The starting design was a nanobody (VHH) of 118 residues, modelled against a largely helical face of its target, a nuclear transport factor 2 family protein from Actinomycetes. Every structure and effect described here was computed, and none rests on a binding measurement. Residues are numbered sequentially along each chain, not by an antibody scheme.

Target sequence: MSDTIDDIVHTYFAAWNDLDRGHRNATIEAIFTENATVIDPDWTAEGRNDIAAAIGHAREEKLGNLMLTVTKVISTHHDLALFSWHLVQPDASTAAPLATGYGVMSMEEGRINRAYNFFG

Starting design: QWQLVESGGGLVQAGGSLRLSCTASGFTLSNFNAGWYRQTAGNEREWVAFIYTNGITVYADSVKGRFTISRDNAKNTVYLQMNSLKPEDTAVYYCATSSKEDYPSPSWGQGTPVTVSS

Co-folded model of the target and the binder:
């Protein structure tokens, strides 16, 4: 369970970083439950289609060439994970991150049921 | 040193099958996400199928139900089983890997050409 949840955390961020819309949407379809929710500081989304639209909007309209890196899966228990992330410029991997944050996600039968993102 | 080698391409009639292989040397493929892309002359590479380190597989709509991606860790190899091939599947097929930590910096193989005749 914990190894699977660690991999899902990384796959979630792979979707955020995927510049190919078709690939990104297929990944989101595969890793979220049908009625999943994502709560970001700037938006909320319910269901796979709305989640794909919200992440896609952020990727395509707000993030430019910036990428998200999972810095640590801090703790897992039951079907929950707490993790940290950095927003980075990919060409300057040794520079300080442009933003940092945390996330919590819950799983249901190997898929993300809820995800919560925090800046900080 | 670190290499991806695609094989299994060739000429096949429509409705036929091929299995493509992508073998890694110099590194352990199961530590990476891996997938297949294809390219026709004059066009950009298009995503076909992808397998994540946790075993999740995803497919482009154009190949879903006909193509299957799989991994054999003992052979350090990723496969693409291509069934019910159509002339529009004609392309050079590339294997690609990416670190689950860094994206979108894939490493590419040299490609294996597939021709599907009508």

The binder's CDR2 loop supplied much of the interface. Its Tyr52 lay against target Thr11 and Thr27 and formed hydrogen bonds to target His23 and Thr27, while binder Phe50, Asn54 and Val58 rested on target His23, Asp7 and Ala26, respectively. Framework residue Trp47 covered target Gly22, His23 and Ala26. In CDR3, Lys100 formed a salt bridge with target Asp7, Tyr103 leaned on target Asp18, and Pro104 met target Met67. Each variant was made from, and compared with, the best design so far, here called the incumbent.

With lysine in place of binder Tyr103, computed binding went down sharply. The tyrosine had rested against target Asp18, whereas the variant could not be placed reliably on the target. A positive charge near an aspartate might seem useful, but it apparently did not make up for the aromatic side chain.

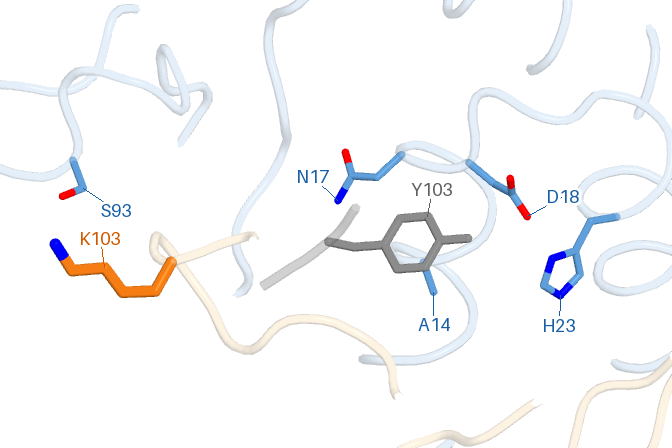
Lysine in place of binder Tyr103, overlaid on the earlier pose near target Asn17, Asp18 and His23, with the old side chain gray, the new one orange and target residues blue. In every panel, a dashed line is a polar contact in that particular model; the text follows the consensus of the predictions, so the two can differ.

Histidine in place of binder Tyr103 was strongly disfavored by the calculation. No dependable binding mode emerged to show whether the contact with target Asp18 survived. A ring alone was not enough, which suggested that the size or hydroxyl group of tyrosine mattered.

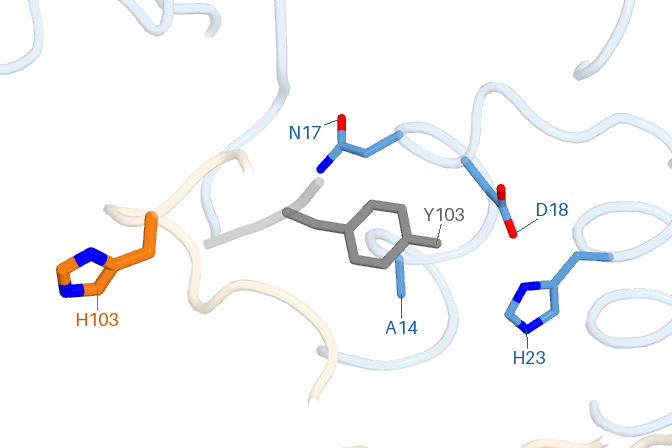
Histidine in place of binder Tyr103, overlaid on the earlier pose beside target Ala14, Asn17, Asp18 and His23.

Tryptophan in place of binder Val58 gave a large predicted loss. Valine had fitted against the small side chain of target Ala26, and with tryptophan the binder's position became uncertain. The indole was probably too bulky for a spot so close to the helix.

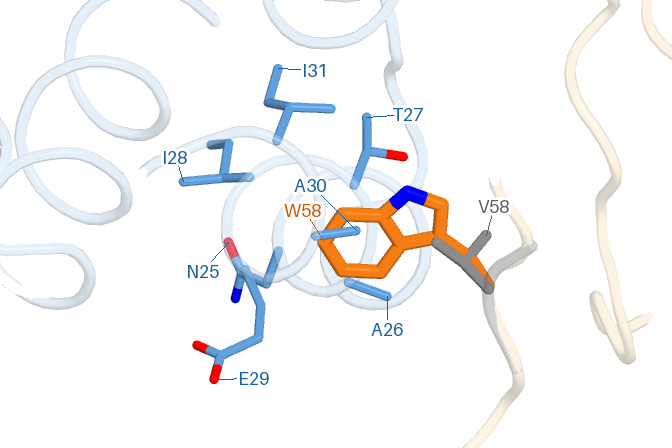
Tryptophan in place of binder Val58, superposed on the earlier pose with target residues Asn25 to Ile31.

Serine in place of binder Tyr52 sent computed binding steeply down. The model no longer settled on a clear complex. Serine keeps a hydroxyl but holds it near the backbone, probably out of reach of target His23 and Thr27, and has no ring to lay against target Thr11.

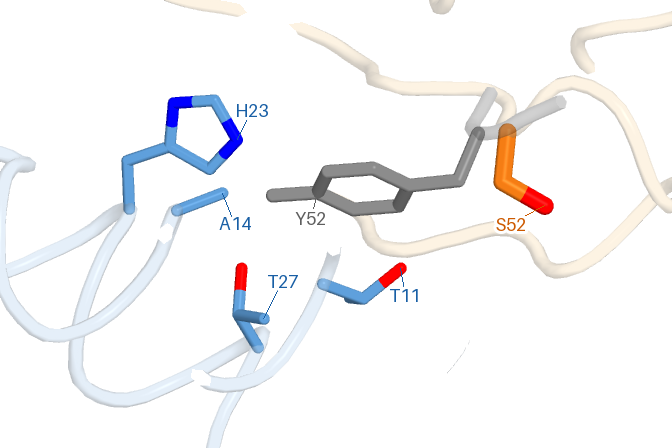
Serine in place of binder Tyr52, overlaid on the earlier pose with target Thr11, Ala14, His23 and Thr27.

Valine in place of binder Tyr52 was heavily disfavored by the calculation. The orientation of this variant was unresolved. Valine's short, nonpolar side chain cannot reproduce the hydrogen bonds to target His23 and Thr27, and would be expected to cover less of the nearby threonines.

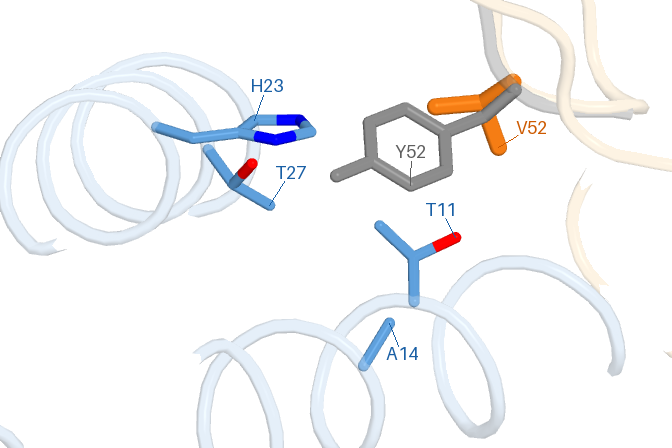
Valine in place of binder Tyr52, shown on the earlier pose among target Thr11, Ala14, His23 and Thr27.

With serine in place of binder Lys100, computed binding went down. Lysine had paired with target Asp7, and the serine variant had no trustworthy placement. Loss of the salt bridge was the likely cause, since serine is both short and uncharged.

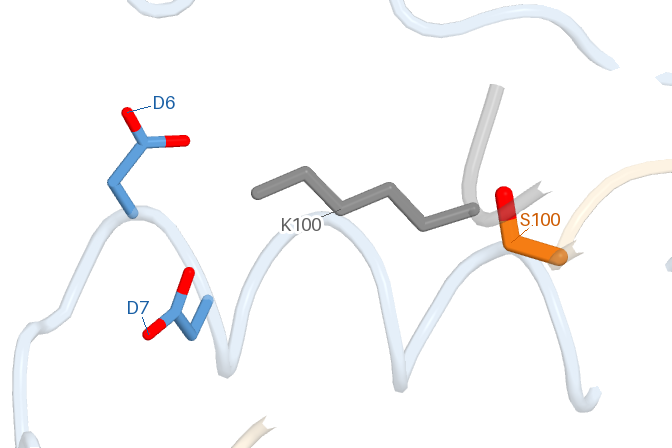
Serine in place of binder Lys100, with target Asp6 and Asp7.

Serine in place of binder Tyr59 produced a large predicted loss. This tyrosine had made no consistent contact with the target, yet the complex was poorly defined without it. The contacts did not explain the result, although the ring may have supported its own loop, CDR2, from within the nanobody.

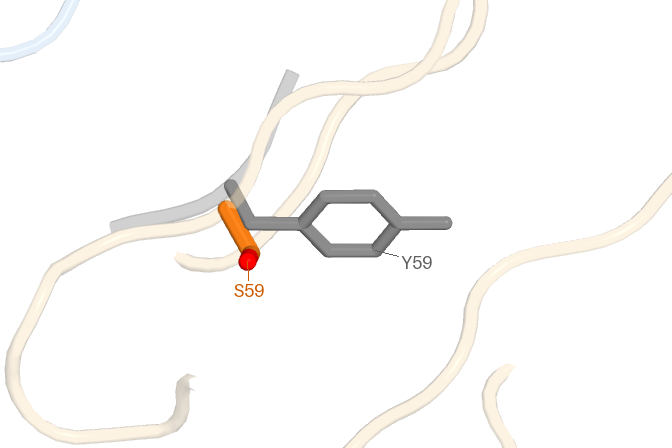
Serine in place of binder Tyr59, with no target residue close enough to be drawn.

Glutamine in place of binder Tyr52 brought computed binding far down. The model gave no reliable arrangement of the two proteins. Glutamine can form hydrogen bonds, but its flexible chain was presumably a poor substitute for a rigid ring that both covered target Thr11 and presented a hydroxyl to target His23 and Thr27.

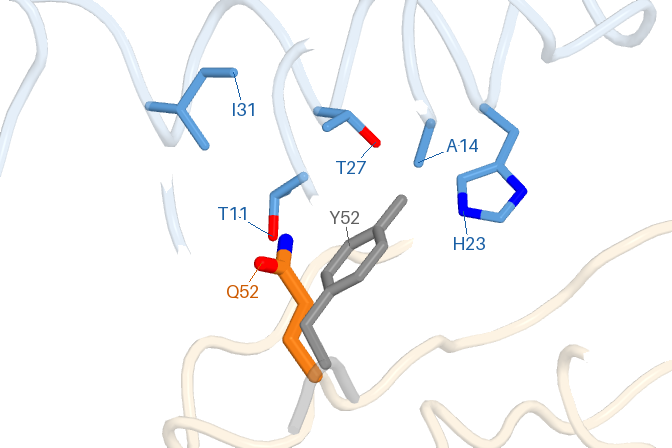
Glutamine in place of binder Tyr52, overlaid on the earlier pose with target Thr11, Ala14, His23, Thr27 and Ile31.

For leucine in place of binder Tyr52, the predicted loss was large, and the binding mode was left uncertain. Leucine offers more nonpolar bulk than valine, but its side chain still cannot hydrogen-bond to target His23 or Thr27. Together, the serine, valine, glutamine and leucine variants suggested that this site needed tyrosine's combination of reach, flat surface and polar tip.

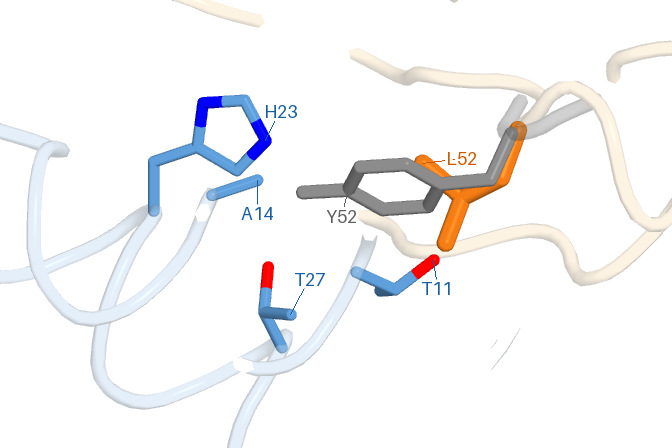
Leucine in place of binder Tyr52, superposed on the earlier pose with target Thr11, Ala14, His23 and Thr27.

With leucine in place of binder Lys100, computed binding went down by a wide margin. The change removed the charge that had paired with target Asp7, and no well-defined complex resulted. Leucine fared worse than serine, perhaps because a greasy side chain is especially ill suited to the acidic surface around target Asp6 and Asp7.

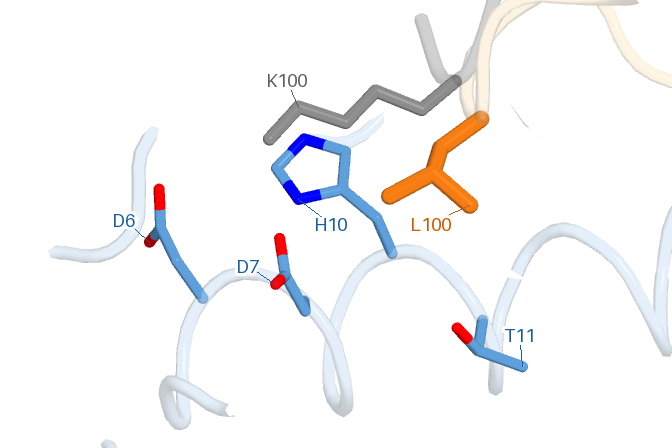
Leucine in place of binder Lys100, with target Asp6, Asp7, His10 and Thr11.

Arginine in place of binder Asn31, in CDR1, was strongly disfavored by the calculation. The asparagine had no lasting partner on the target, and the variant could not be positioned with confidence. The contacts offered no explanation. The starting design remained the incumbent.

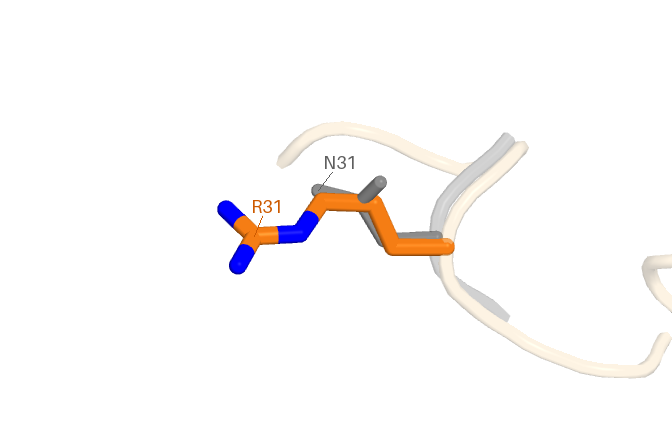
Arginine in place of binder Asn31, with no target residue near enough to appear.

Aspartate in place of binder Glu101, in CDR3, gave a predicted gain. Glutamate had only grazed target Thr69, whereas the aspartate residue made a backbone hydrogen bond to target Asn17. Binder Tyr103 also gained a contact with target Met67. Because the change kept the charge and removed one methylene group, the benefit probably came from a better fit of the loop. This variant became the incumbent.

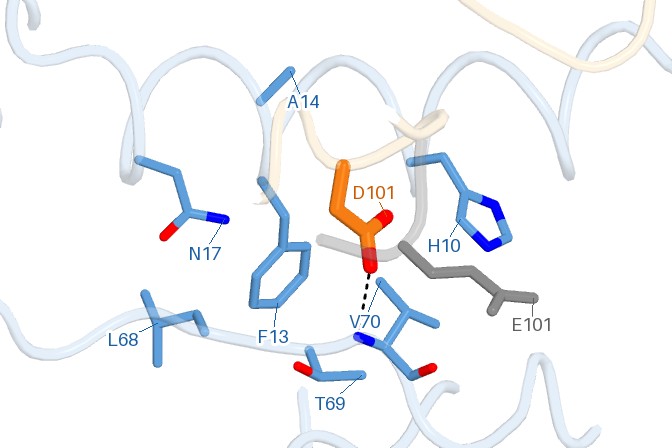
Aspartate in place of binder Glu101, with the earlier binder overlaid on the new pose near target His10, Asn17, Thr69 and Val70.

With proline in place of binder Asn54, in CDR2, computed binding went up sharply. Asparagine had rested on target Asp7 alone, while proline kept that contact and added one with target Ile8. Its nonpolar ring suits an isoleucine neighbor, and its restricted backbone may also have steadied the loop against the helix. The new incumbent carried both Pro54 and Asp101.

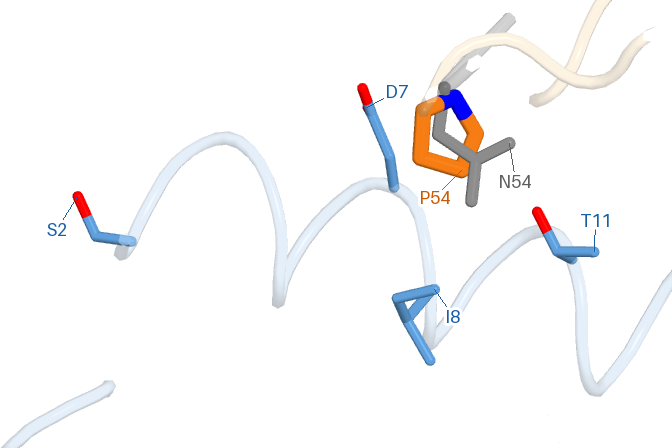
Proline in place of binder Asn54, with target Ser2, Asp7, Ile8 and Thr11.

Leucine in place of binder Pro104 was disfavored by the calculation. In the incumbent, this CDR3 proline no longer touched the target consistently, whereas leucine reached target Met67 and Pro90. Elsewhere, binder Ile56 met target Ile31, and binder Tyr103 lost a contact it had by then made with target Asn17. The added contacts may have been outweighed by that loss or by a looser loop, and Pro104 was retained.

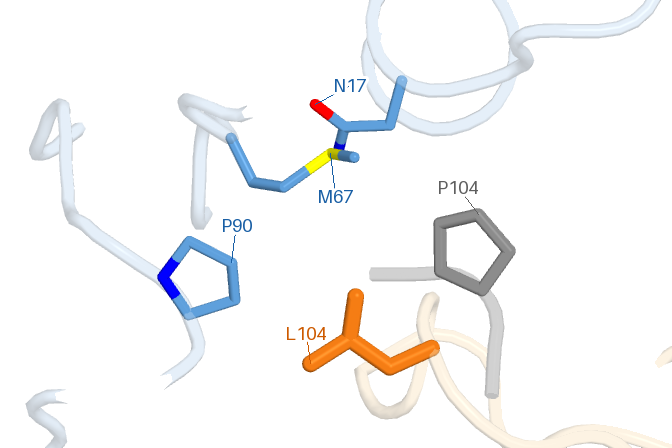
Leucine in place of binder Pro104, with target Asn17, Met67 and Pro90.

Valine in place of binder Pro54 led to a predicted loss. Valine preserved the contacts with target Asp7 and Ile8 and also touched target Thr4, so the contacts alone did not account for the result. It suggested that proline contributed through its shape or backbone restraint as well as its nonpolar surface. The incumbent was unchanged.

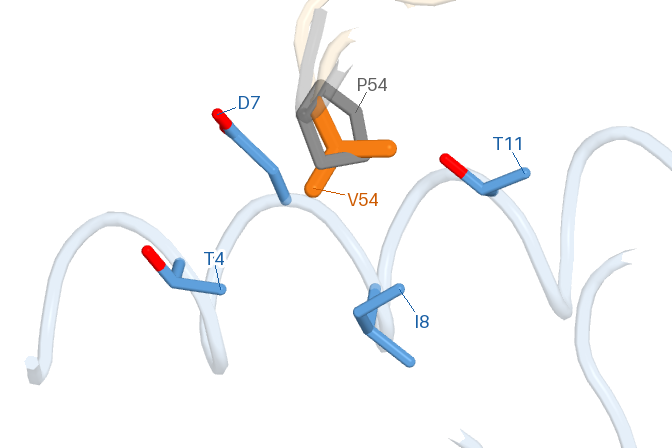
Valine in place of binder Pro54, with target Thr4, Asp7, Ile8 and Thr11.

Asparagine in place of binder Asp102, in CDR3, was favored by the calculation. The aspartate had lacked a regular partner, while asparagine settled against target Ala14. Binder Thr53 gained a hydrogen bond to target Asp7. Binder Asp101 recovered its backbone hydrogen bond to target Asn17, which had lapsed in the incumbent, and formed a hydrogen bond to the backbone of target Val70. Binder Tyr103 lost its contact with target Asn17, so that contact was evidently not essential. Removing a negative charge near target Asp18 may have let the loop sit closer. This variant became the incumbent.

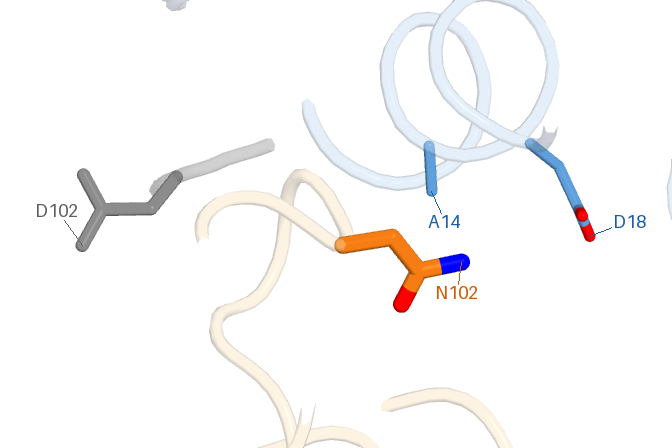
Asparagine in place of binder Asp102, with the earlier binder overlaid on the new pose beside target Ala14 and Asp18.

Arginine in place of binder Lys100 left computed binding about the same. Lysine had formed a salt bridge with target Asp7 and lain against target His10. Arginine kept both interactions and added a salt bridge to target Asp6 and a hydrogen bond to target His10. Set beside the serine and leucine results, this suggested that a long, positively charged side chain mattered, while further polar contacts added little. Lys100 was retained.

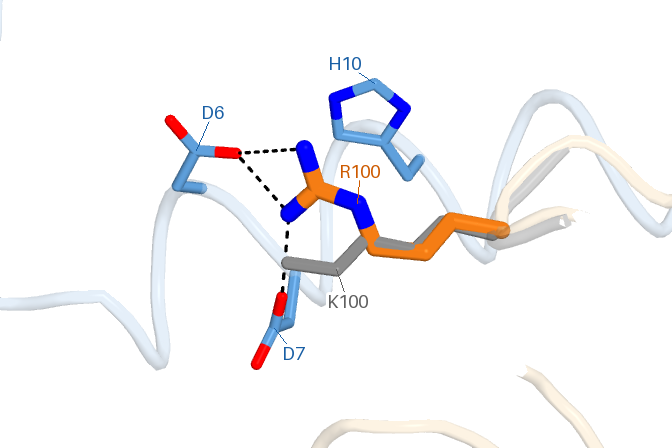
Arginine in place of binder Lys100, with target Asp6, Asp7 and His10.

With tyrosine in place of binder Pro54, there was no clear predicted gain or loss. Like proline, tyrosine lay against target Asp7 and Ile8, and it extended to target Thr11. Its broad ring may have compensated for the loss of proline's restraint in a way that the smaller valine could not. The incumbent kept Pro54.

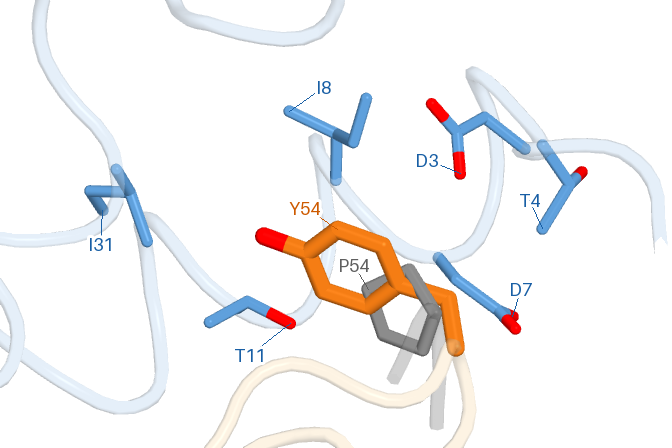
Tyrosine in place of binder Pro54, with target Asp3, Thr4, Asp7, Ile8, Thr11 and Ile31.

The best design overall carried proline in place of Asn54, aspartate in place of Glu101 and asparagine in place of Asp102. It showed a large predicted gain over the starting design, and its interface was modelled with confidence.

Final design: QWQLVESGGGLVQAGGSLRLSCTASGFTLSNFNAGWYRQTAGNEREWVAFIYTPGITVYADSVKGRFTISRDNAKNTVYLQMNSLKPEDTAVYYCATSSKDNYPSPSWGQGTPVTVSS

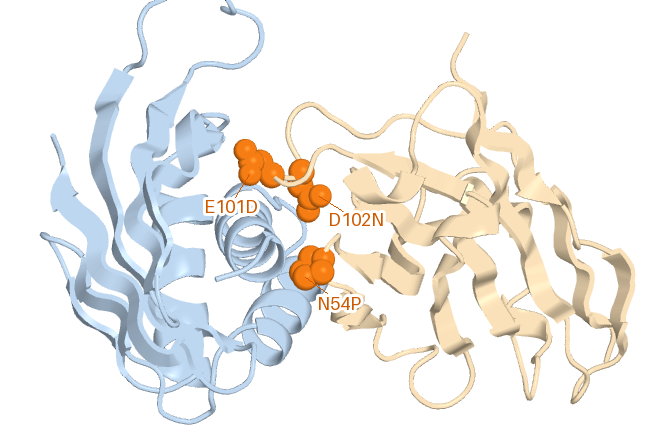
The whole final complex, with the target pale blue, the binder pale orange and the changed binder side chains Pro54, Asp101 and Asn102 as orange spheres.

Against the target's helices, the predictions favored tyrosine at binder position 52, where it covered target Thr11 and Thr27 and hydrogen-bonded to target His23 and Thr27. Position 54, over target Asp7 and Ile8, did best with proline or tyrosine, and position 58, against target Ala26, preferred compact valine to tryptophan. Binder Trp47 and Phe50 supplied aromatic surface around target His23, and binder Thr53 hydrogen-bonded to target Asp7, although none of these three was varied.

In CDR3, the predictions favored lysine or arginine at position 100 to pair with target Asp7, the shorter aspartate at 101 to engage target His10, Asn17 and Val70, and neutral asparagine at 102 beside target Ala14. They also favored keeping binder Tyr103, which finally lay against target Met67, Thr69, Val88 and Pro90. The changes to avoid, by these calculations, were replacing the tyrosines at 52 and 103, removing the charge at 100 and putting a very large side chain at 58. Binder Asn31, Tyr59 and Pro104 each suffered from the one replacement tried despite having no consistent target contact at the time, and additional contacts did not by themselves raise computed binding.